# Design review: a nanobody against PurS

The target is phosphoribosylformylglycinamidine synthase subunit PurS, from Petrotogaceae.

Target sequence: MITEGEKIFNFEIKVKLKEGILDPQGNATLKVLKRLNFSVEEVRFGKSVNLKIKEENFEKAKQKAEQIAYEVLSNPVLEDYEIMELDEE

Starting nanobody, numbered sequentially rather than by an antibody scheme: QVQLQESGGGLVQAGGSLRLSCAASGYTGTPSPWAWYRQAPGKEREFVAAILEIGNAKYADSVKGRFTISRDNAKNTVYLQMNSLKPEDTAVYYCAARVWESRRSVEYWGQGTQVTVSS

This is the structural model for those sequences.
């Protein structure tokens, strides 16, 4: 008999633009930093997304996290991502 | 260490077909996503197709209806069936796969295989 065994799995998903992809926000920020006399060569923005996923086990949870990262949180043409499972909960 | 080995590239006439293979070694689970990219001379690397363990396969608009991605989990191999090839499909094709190492999803790349489509 399968008991109610769903657990909460926590993931951090970091999404970044691929090399060579234009980053208008990064470029605008770089101009500001240079105007303020910081010696900065490049500014690139990304995002970090924390997910709480309810699933039976880690295997299913990581499949779902990967699907969300790939299909929803990123565009495979423009972006790369990294996923890390966070402890507990 | 995880290694990806592409094979199946070569020279083919326009309208012809090729099947690319990419075998993963050093990993016992199921890579997901498992993807193909390509890079033509003087152009940036572009997405071609991907298959996940769950969900549908995805394709770039430029290859939909002509290319099919599939996988054989028993052989830990992904395939790209390329039909109705055009000269603009000429590129180095790269296999990329994401695998879990402990608590992290990590991406690995193959060395690439050349596909040349002649008129």
């Amino acid at each position: 008999m399968i008991t109610e065994g769903e657990k909460i799995f926590n993931f951090e998903i970091k999404v970044k633009l691929k090399e060579g992809i234009l980053d208008p926000q990064g470029n605008a920020t770089l101009k500001v930093l240079k105007r303020l006399n910081f010696s900065v060569e490049e500014v690139r923005f990304g995002k970090s997304v924390n997910l709480k996923i309810k699933e039976e086990n880690f295997e299913k949870a990581k499949q779902k996290a990967e699907q969300i990262a790939y299909e929803v949180l990123s565009n495979p043409v423009l972006e790369d991502y990294e996923i890390m499972e966070l402890d507990e909960e | 260490q995880v290694q990806l080995q592409e094979s199946g590239g070569g020279l083919v006439q326009a309208g012809g077909s090729l099947r690319l293979s990419c075998a993963a070694s050093g990993y016992t689970g199921t890579p997901s996503p498992w993807a193909w990219y390509r890079q033509a001379p003087g152009k940036e690397r572009e997405f071609v197709a991907a298959i996940l363990e769950i969900g549908n396969a995805k394709y770039a608009d430029s290859v939909k209806g002509r290319f099919t991605i599939s996988r054989d989990n028993a052989k830990n191999t992904v395939y790209l069936q390329m039909n109705s090839l055009k000269p603009e499909d000429t590129a180095v094709y790269y296999c990329a796969a994401r695998v879990w190492e402990s608590r992290r999803s990590v991406e690995y790349w193959g060395q690439g295989t050349q596909v040349t489509v002649s008129s």

Every structure and every effect on binding reported here comes from computation, not experiment.

## 1. W100F

Binding with W100F is predicted to worsen. In the parent, Trp100 of CDR3 lies against target Phe11, Phe58, Lys62 and Ile83 and hydrogen-bonds to Glu66. Phenylalanine offers a smaller ring and no hydrogen-bond donor, so it probably fills this site less well, though the variant cannot be placed reliably enough to confirm that. Trp100 stays.

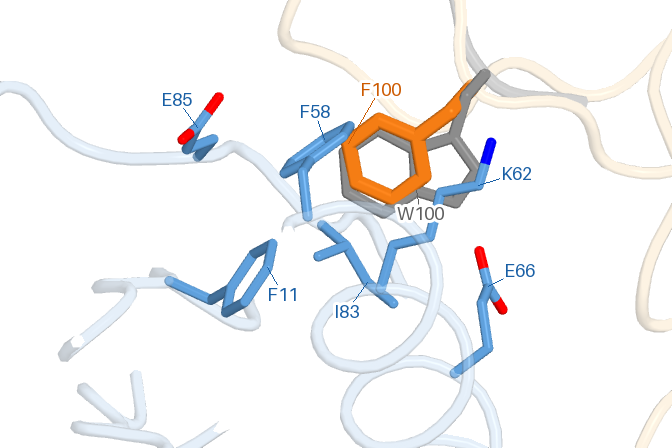
W100F beside target Phe11, Phe58, Lys62, Glu66 and Ile83, with the old side chain gray, the new one orange and target residues blue. The close-ups each come from a single predicted structure, whose polar contacts are dashed; only those that persist from model to model count as bonds in the text.

## 2. R98S

In the R98S variant, the modelled bond with the target is about as strong as in the parent. Arg98 of CDR3 forms a salt bridge with target Glu66, rests against Tyr81 and hydrogen-bonds to its backbone. Serine makes no lasting contact. New hydrogen bonds elsewhere, from binder Tyr37 to target Lys18 and from the binder's Ala50 backbone to target Tyr70, may compensate. The substitution is not kept.

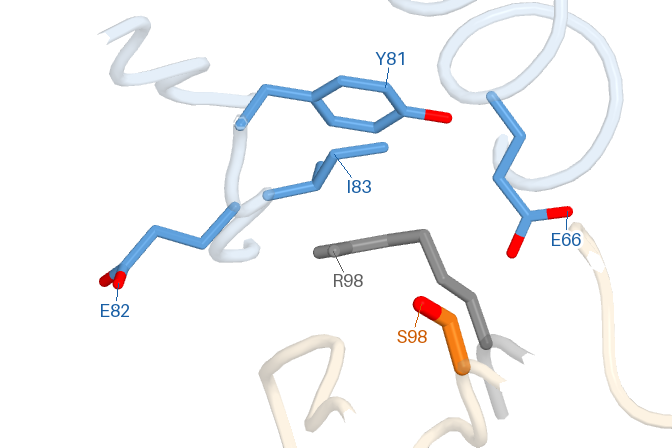
R98S with target Glu66, Tyr81, Glu82 and Ile83.

## 3. K58E/R103G

Binding-wise, the K58E/R103G variant is predicted to be impaired. In the parent, Lys58 of CDR2 touches target Tyr70 and Glu71, while Arg103 of CDR3 pairs backbones with target Glu85 and forms a salt bridge with Asp87. The variant yields no dependable structure. Glutamate may be repelled by Glu71, and glycine may loosen CDR3, but the two effects cannot be separated. Both substitutions are dropped.

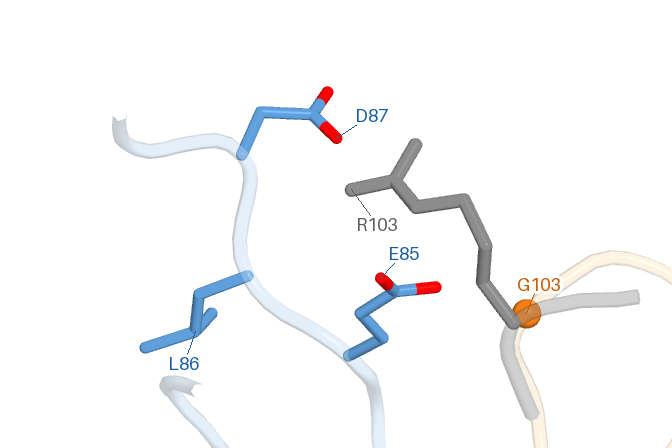
R103G with target Glu85, Leu86 and Asp87.

## 4. R98K

Should R98K be made, recognition of the target is expected to improve. Binder Lys98 still lies against target Tyr81 and bonds to its backbone, but gives up the salt bridge to Glu66. Binder Ala50 and Lys58 gain hydrogen bonds with target Tyr70, while binder Trp100 loses its bond to Glu66. A slimmer cation may let CDR2 settle while preserving the Tyr81 contact that serine loses. This variant becomes the parent.

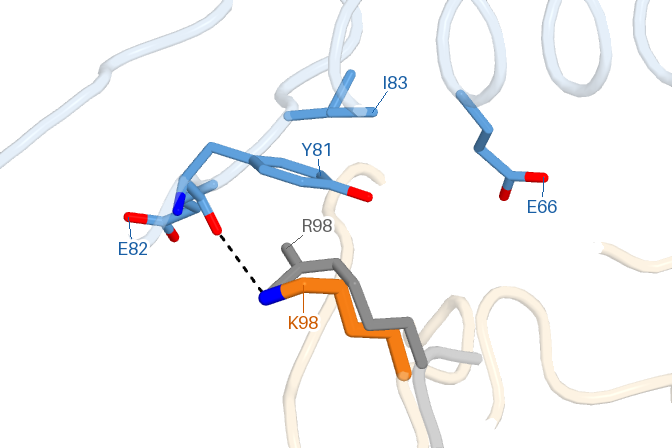
R98K with target Glu66, Tyr81, Glu82 and Ile83.

## 5. K98F

The computed effect of K98F on binding is strongly negative. Binder Lys98 donates a hydrogen bond to the backbone of target Tyr81, which a phenyl ring cannot do. Since serine is tolerated without that bond, rigid bulk is the likelier problem, although the variant's placement is too uncertain to show it. Lys98 stays.

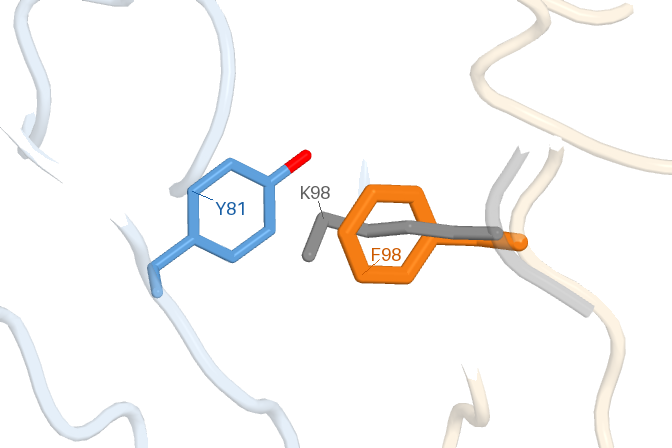
K98F next to target Tyr81.

## 6. P33L/S105T

Predicted binding improves with P33L/S105T. In CDR1, Leu33 touches target Tyr70 as proline does. In CDR3, Thr105 keeps serine's hydrogen bonds to the backbone of target Ile83 and adds packing against that residue, plausibly through its extra methyl group. Binder Ser32 and Leu52 pick up contacts with target Glu66, while binder Glu53 loses its bond to target Gln63 but also escapes Glu66's like charge. Neither substitution can be credited alone, and both are carried forward.

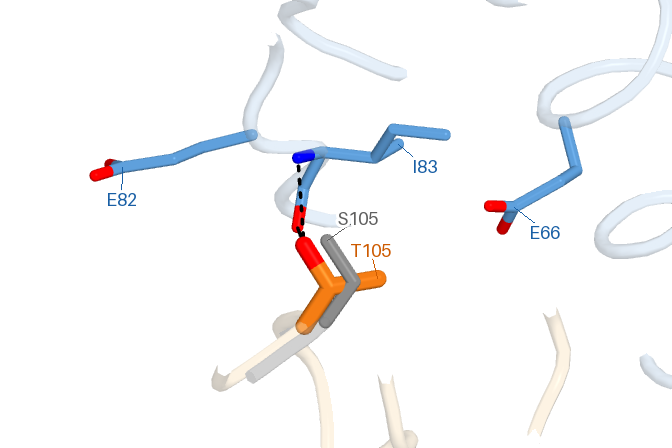
S105T with target Glu66, Glu82 and Ile83.

## 7. L52F

In the L52F variant, the bond with the target is predicted to be far weaker than in the parent. Leu52 of CDR2 sits on the target helix at Glu66, Gln67 and Tyr70. Phenylalanine also reaches Glu71, but the binder's framework loses contact: Tyr37 with target Lys18, and Phe47 with target Pro76 and Val77. The larger ring appears to tilt the nanobody away from these loops, and it is rejected.

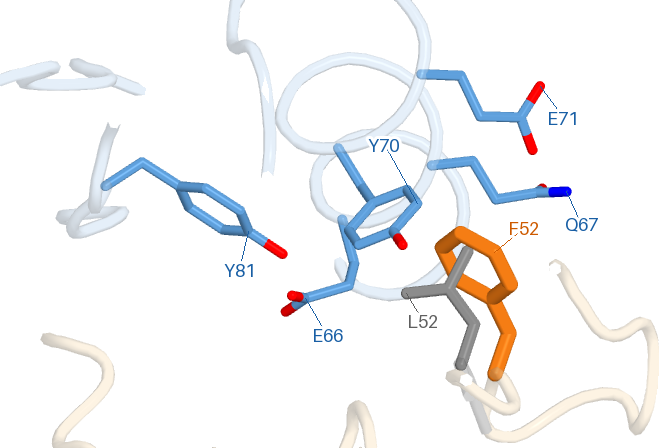
L52F with target Glu66, Gln67, Tyr70 and Glu71.

## 8. L52I

In terms of modelled binding, the L52I variant is improved. Binder Ile52 covers the same helix residues as leucine. Its neighbor Ile54 gains packing and a backbone hydrogen bond with target Gln67, and binder Arg104 gains a salt bridge with target Glu82, although contacts with target Glu71 are lost. Branching closer to the backbone may seat CDR2 better without adding volume. This variant is the new parent.

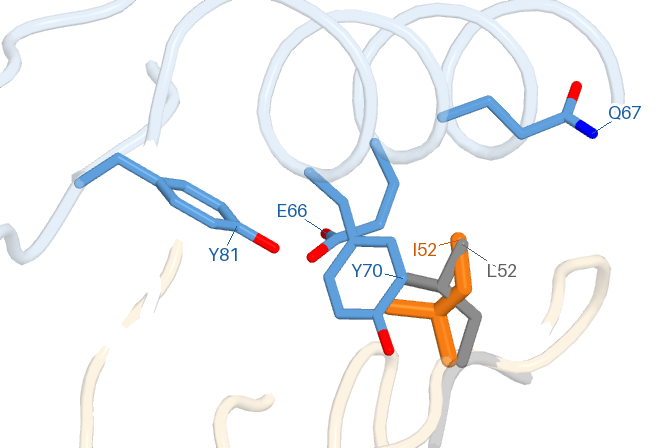
L52I with target Glu66, Gln67, Tyr70 and Tyr81.

## 9. A57Y

Should A57Y be made, recognition of the target is expected to deteriorate. Position 57 of CDR2 only grazes target Tyr70 with either side chain, so the ring adds little. Nearby contacts shift, and binder Ile54 and Asn56 lose their backbone hydrogen bonds to target Gln67 and Tyr70, respectively. The added bulk probably disturbs the loop. Ala57 stays.

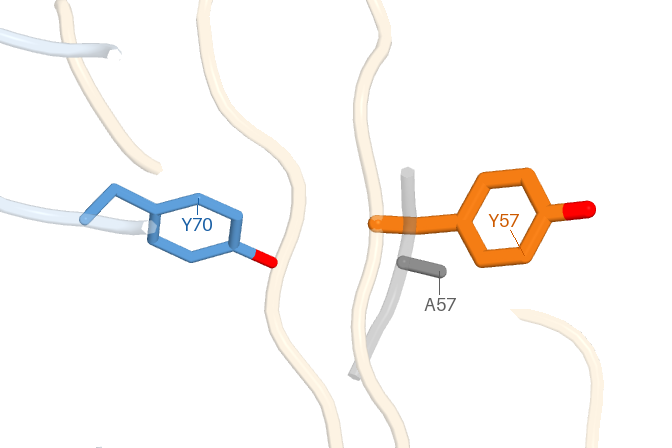
A57Y near target Tyr70.

## 10. R103S

The predicted effect of R103S on binding is neutral. Binder Arg103 forms salt bridges with target Glu85 and Asp87; serine loses both but keeps the main-chain hydrogen bond with Glu85. This suggests that backbone pairing matters more here than charge, perhaps because water competes with the salt bridges. The parent is retained.

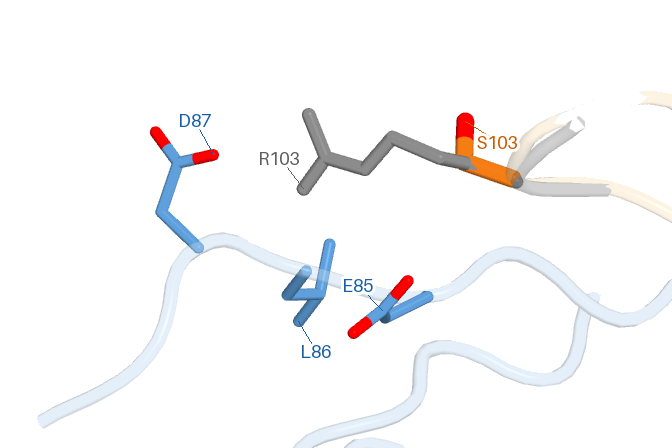
R103S with target Glu85, Leu86 and Asp87.

## 11. A50F

Computed binding worsens with A50F. Position 50 of CDR2 keeps its backbone hydrogen bond to target Tyr70, and the new ring presses against Tyr70 and Pro76. However, binder Ile54 loses its hold on target Gln67 and touches Gln63 instead. The local gain seems to cost the loop its fit along the helix, so Ala50 stays.

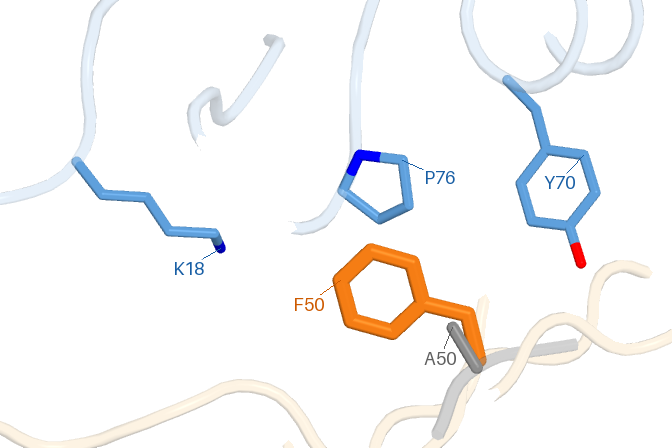
A50F with target Lys18, Tyr70 and Pro76.

## 12. K58L

In the K58L variant, the modelled bond with the target is weaker than in the parent. Leucine preserves this CDR2 position's packing against target Tyr70 and Pro76, along with its main-chain hydrogen bond. It cannot replace the bond from lysine's amine to the Tyr70 backbone, and binder Ile54 also loses its bond to target Gln67. The polar tip therefore appears to matter, and Lys58 is kept.

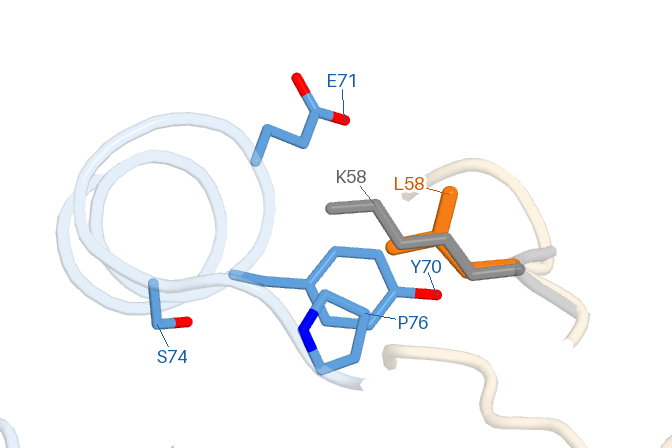
K58L with target Tyr70, Glu71, Ser74 and Pro76.

## 13. E53N

Binding-wise, the E53N variant is predicted to be essentially unchanged. Glu53 of CDR2 only brushes target Gln63, and asparagine finds no consistent partner, as suits a peripheral position. Binder Ile54 loses its contacts with target Gln67 here too, so that loss alone is unlikely to explain the setbacks in other variants. The parent stands.

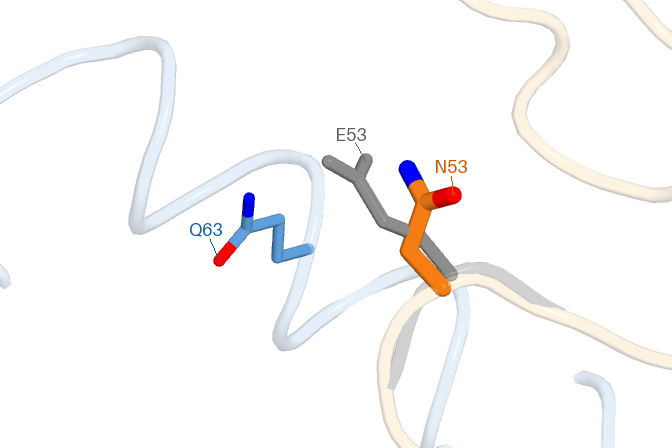
E53N near target Gln63.

## 14. S32K

With S32K, recognition of the target is expected to deteriorate. Ser32 of CDR1 touches target Glu66 and hydrogen-bonds to it. Lysine still touches Glu66 but trades that bond for a salt bridge with target Glu59. A short hydrogen bond may be worth more here than an ion pair that must restrain a long, flexible side chain. Ser32 stays.

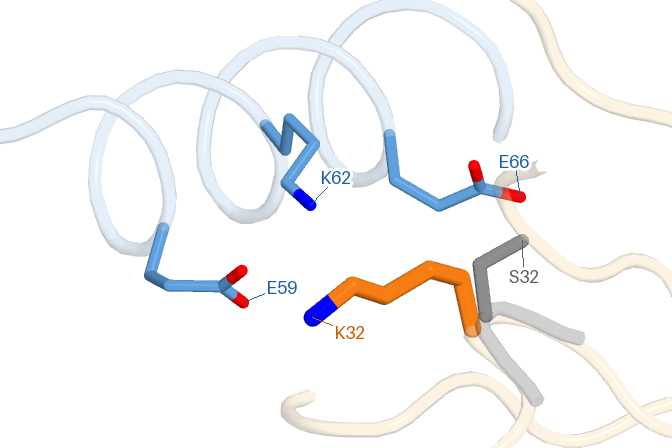
S32K with target Glu59, Lys62 and Glu66.

## 15. R103K

The modelled effect of R103K on binding is neutral. Binder Lys103 keeps the backbone pairing with target Glu85 and the salt bridge with Asp87, but loses arginine's side-chain bonds to Glu85. Together with R103S, this points to the main chain as the useful part of the position. The parent keeps Arg103.

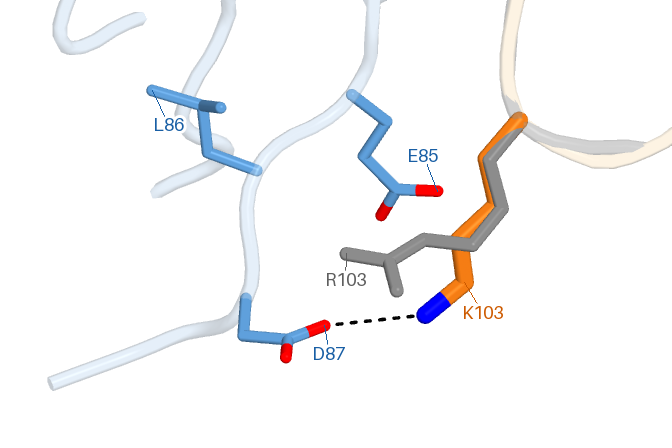
R103K with target Glu85, Leu86 and Asp87.

## 16. T105K

Binding with T105K is predicted to worsen sharply. Binder Lys105 retains backbone pairing and packing with target Ile83 and gains a salt bridge with Glu66. Lost are the threonine hydroxyl's bond to the Ile83 backbone, binder Ser32's packing against Glu66, and binder Arg104's salt bridge with target Glu82. A long side chain probably crowds a site suited to a small hydroxyl. Thr105 stays.

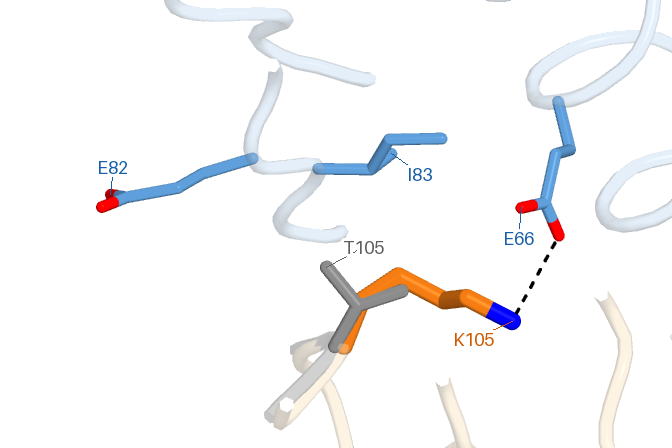
T105K with target Glu66, Glu82 and Ile83.

## 17. I52V/W100D

In the I52V/W100D variant, the predicted bond with the target is far weaker than in the parent. Binder Val52 reaches target Tyr70 but no longer Glu66 or Gln67. Binder Asp100 forms a salt bridge with target Lys62 in place of tryptophan's packing against Phe11, Lys62 and Ile83. Both substitutions remove nonpolar surface, which likely explains the drop, though their shares are unknown. Neither is kept.

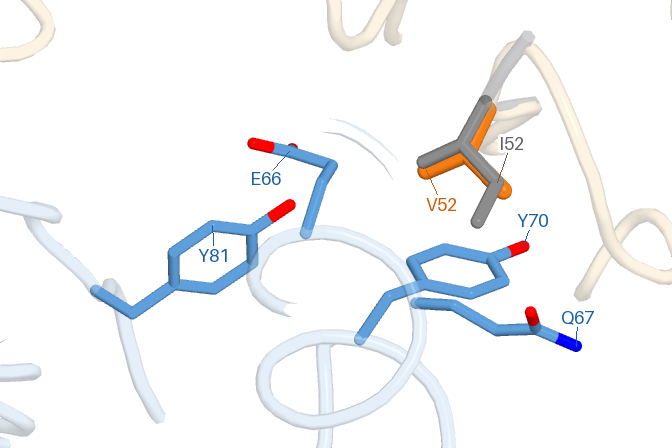
I52V with target Glu66, Gln67, Tyr70 and Tyr81.

## The best design and what the target wants

The best design is variant 8, which carries P33L/L52I/R98K/S105T. It is predicted to bind far better than the start, with moderate confidence in the modelled interface.

Final sequence: QVQLQESGGGLVQAGGSLRLSCAASGYTGTPSLWAWYRQAPGKEREFVAAIIEIGNAKYADSVKGRFTISRDNAKNTVYLQMNSLKPEDTAVYYCAAKVWESRRTVEYWGQGTQVTVSS

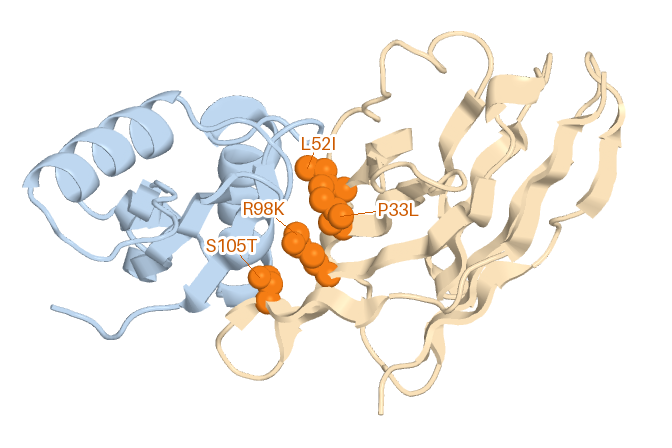
The whole final complex, with the target pale blue, the binder pale orange and side chains that differ from the start as orange spheres.

The predictions favor a CDR3 that runs along the target strand from Tyr81 to Glu85, pairing backbones through binder positions 103 and 105. Position 103 accepts arginine, lysine or serine, whereas 105 appears to need a small hydroxyl side chain. Lysine does best at 98, bonding to the backbone of target Tyr81, and tryptophan at 100, covering target Phe11, Lys62 and Ile83.

On the target helix from Glu66 to Tyr70, they favor a compact, branched isoleucine at binder position 52, a short hydrogen-bonding serine at 32 and lysine at 58. Binder Leu33 also lies here, though it is supported only jointly with Thr105. Framework Tyr37 and Phe47 extend the interface to target Lys18, Pro76 and Val77.

The predictions argue against aromatic rings at binder positions 50, 52, 57 and 98, against shrinking Trp100, and against lysine at 32 or 105. Although this face of the target is acidic, they favor close fit and hydrogen bonds to its backbone over additional salt bridges.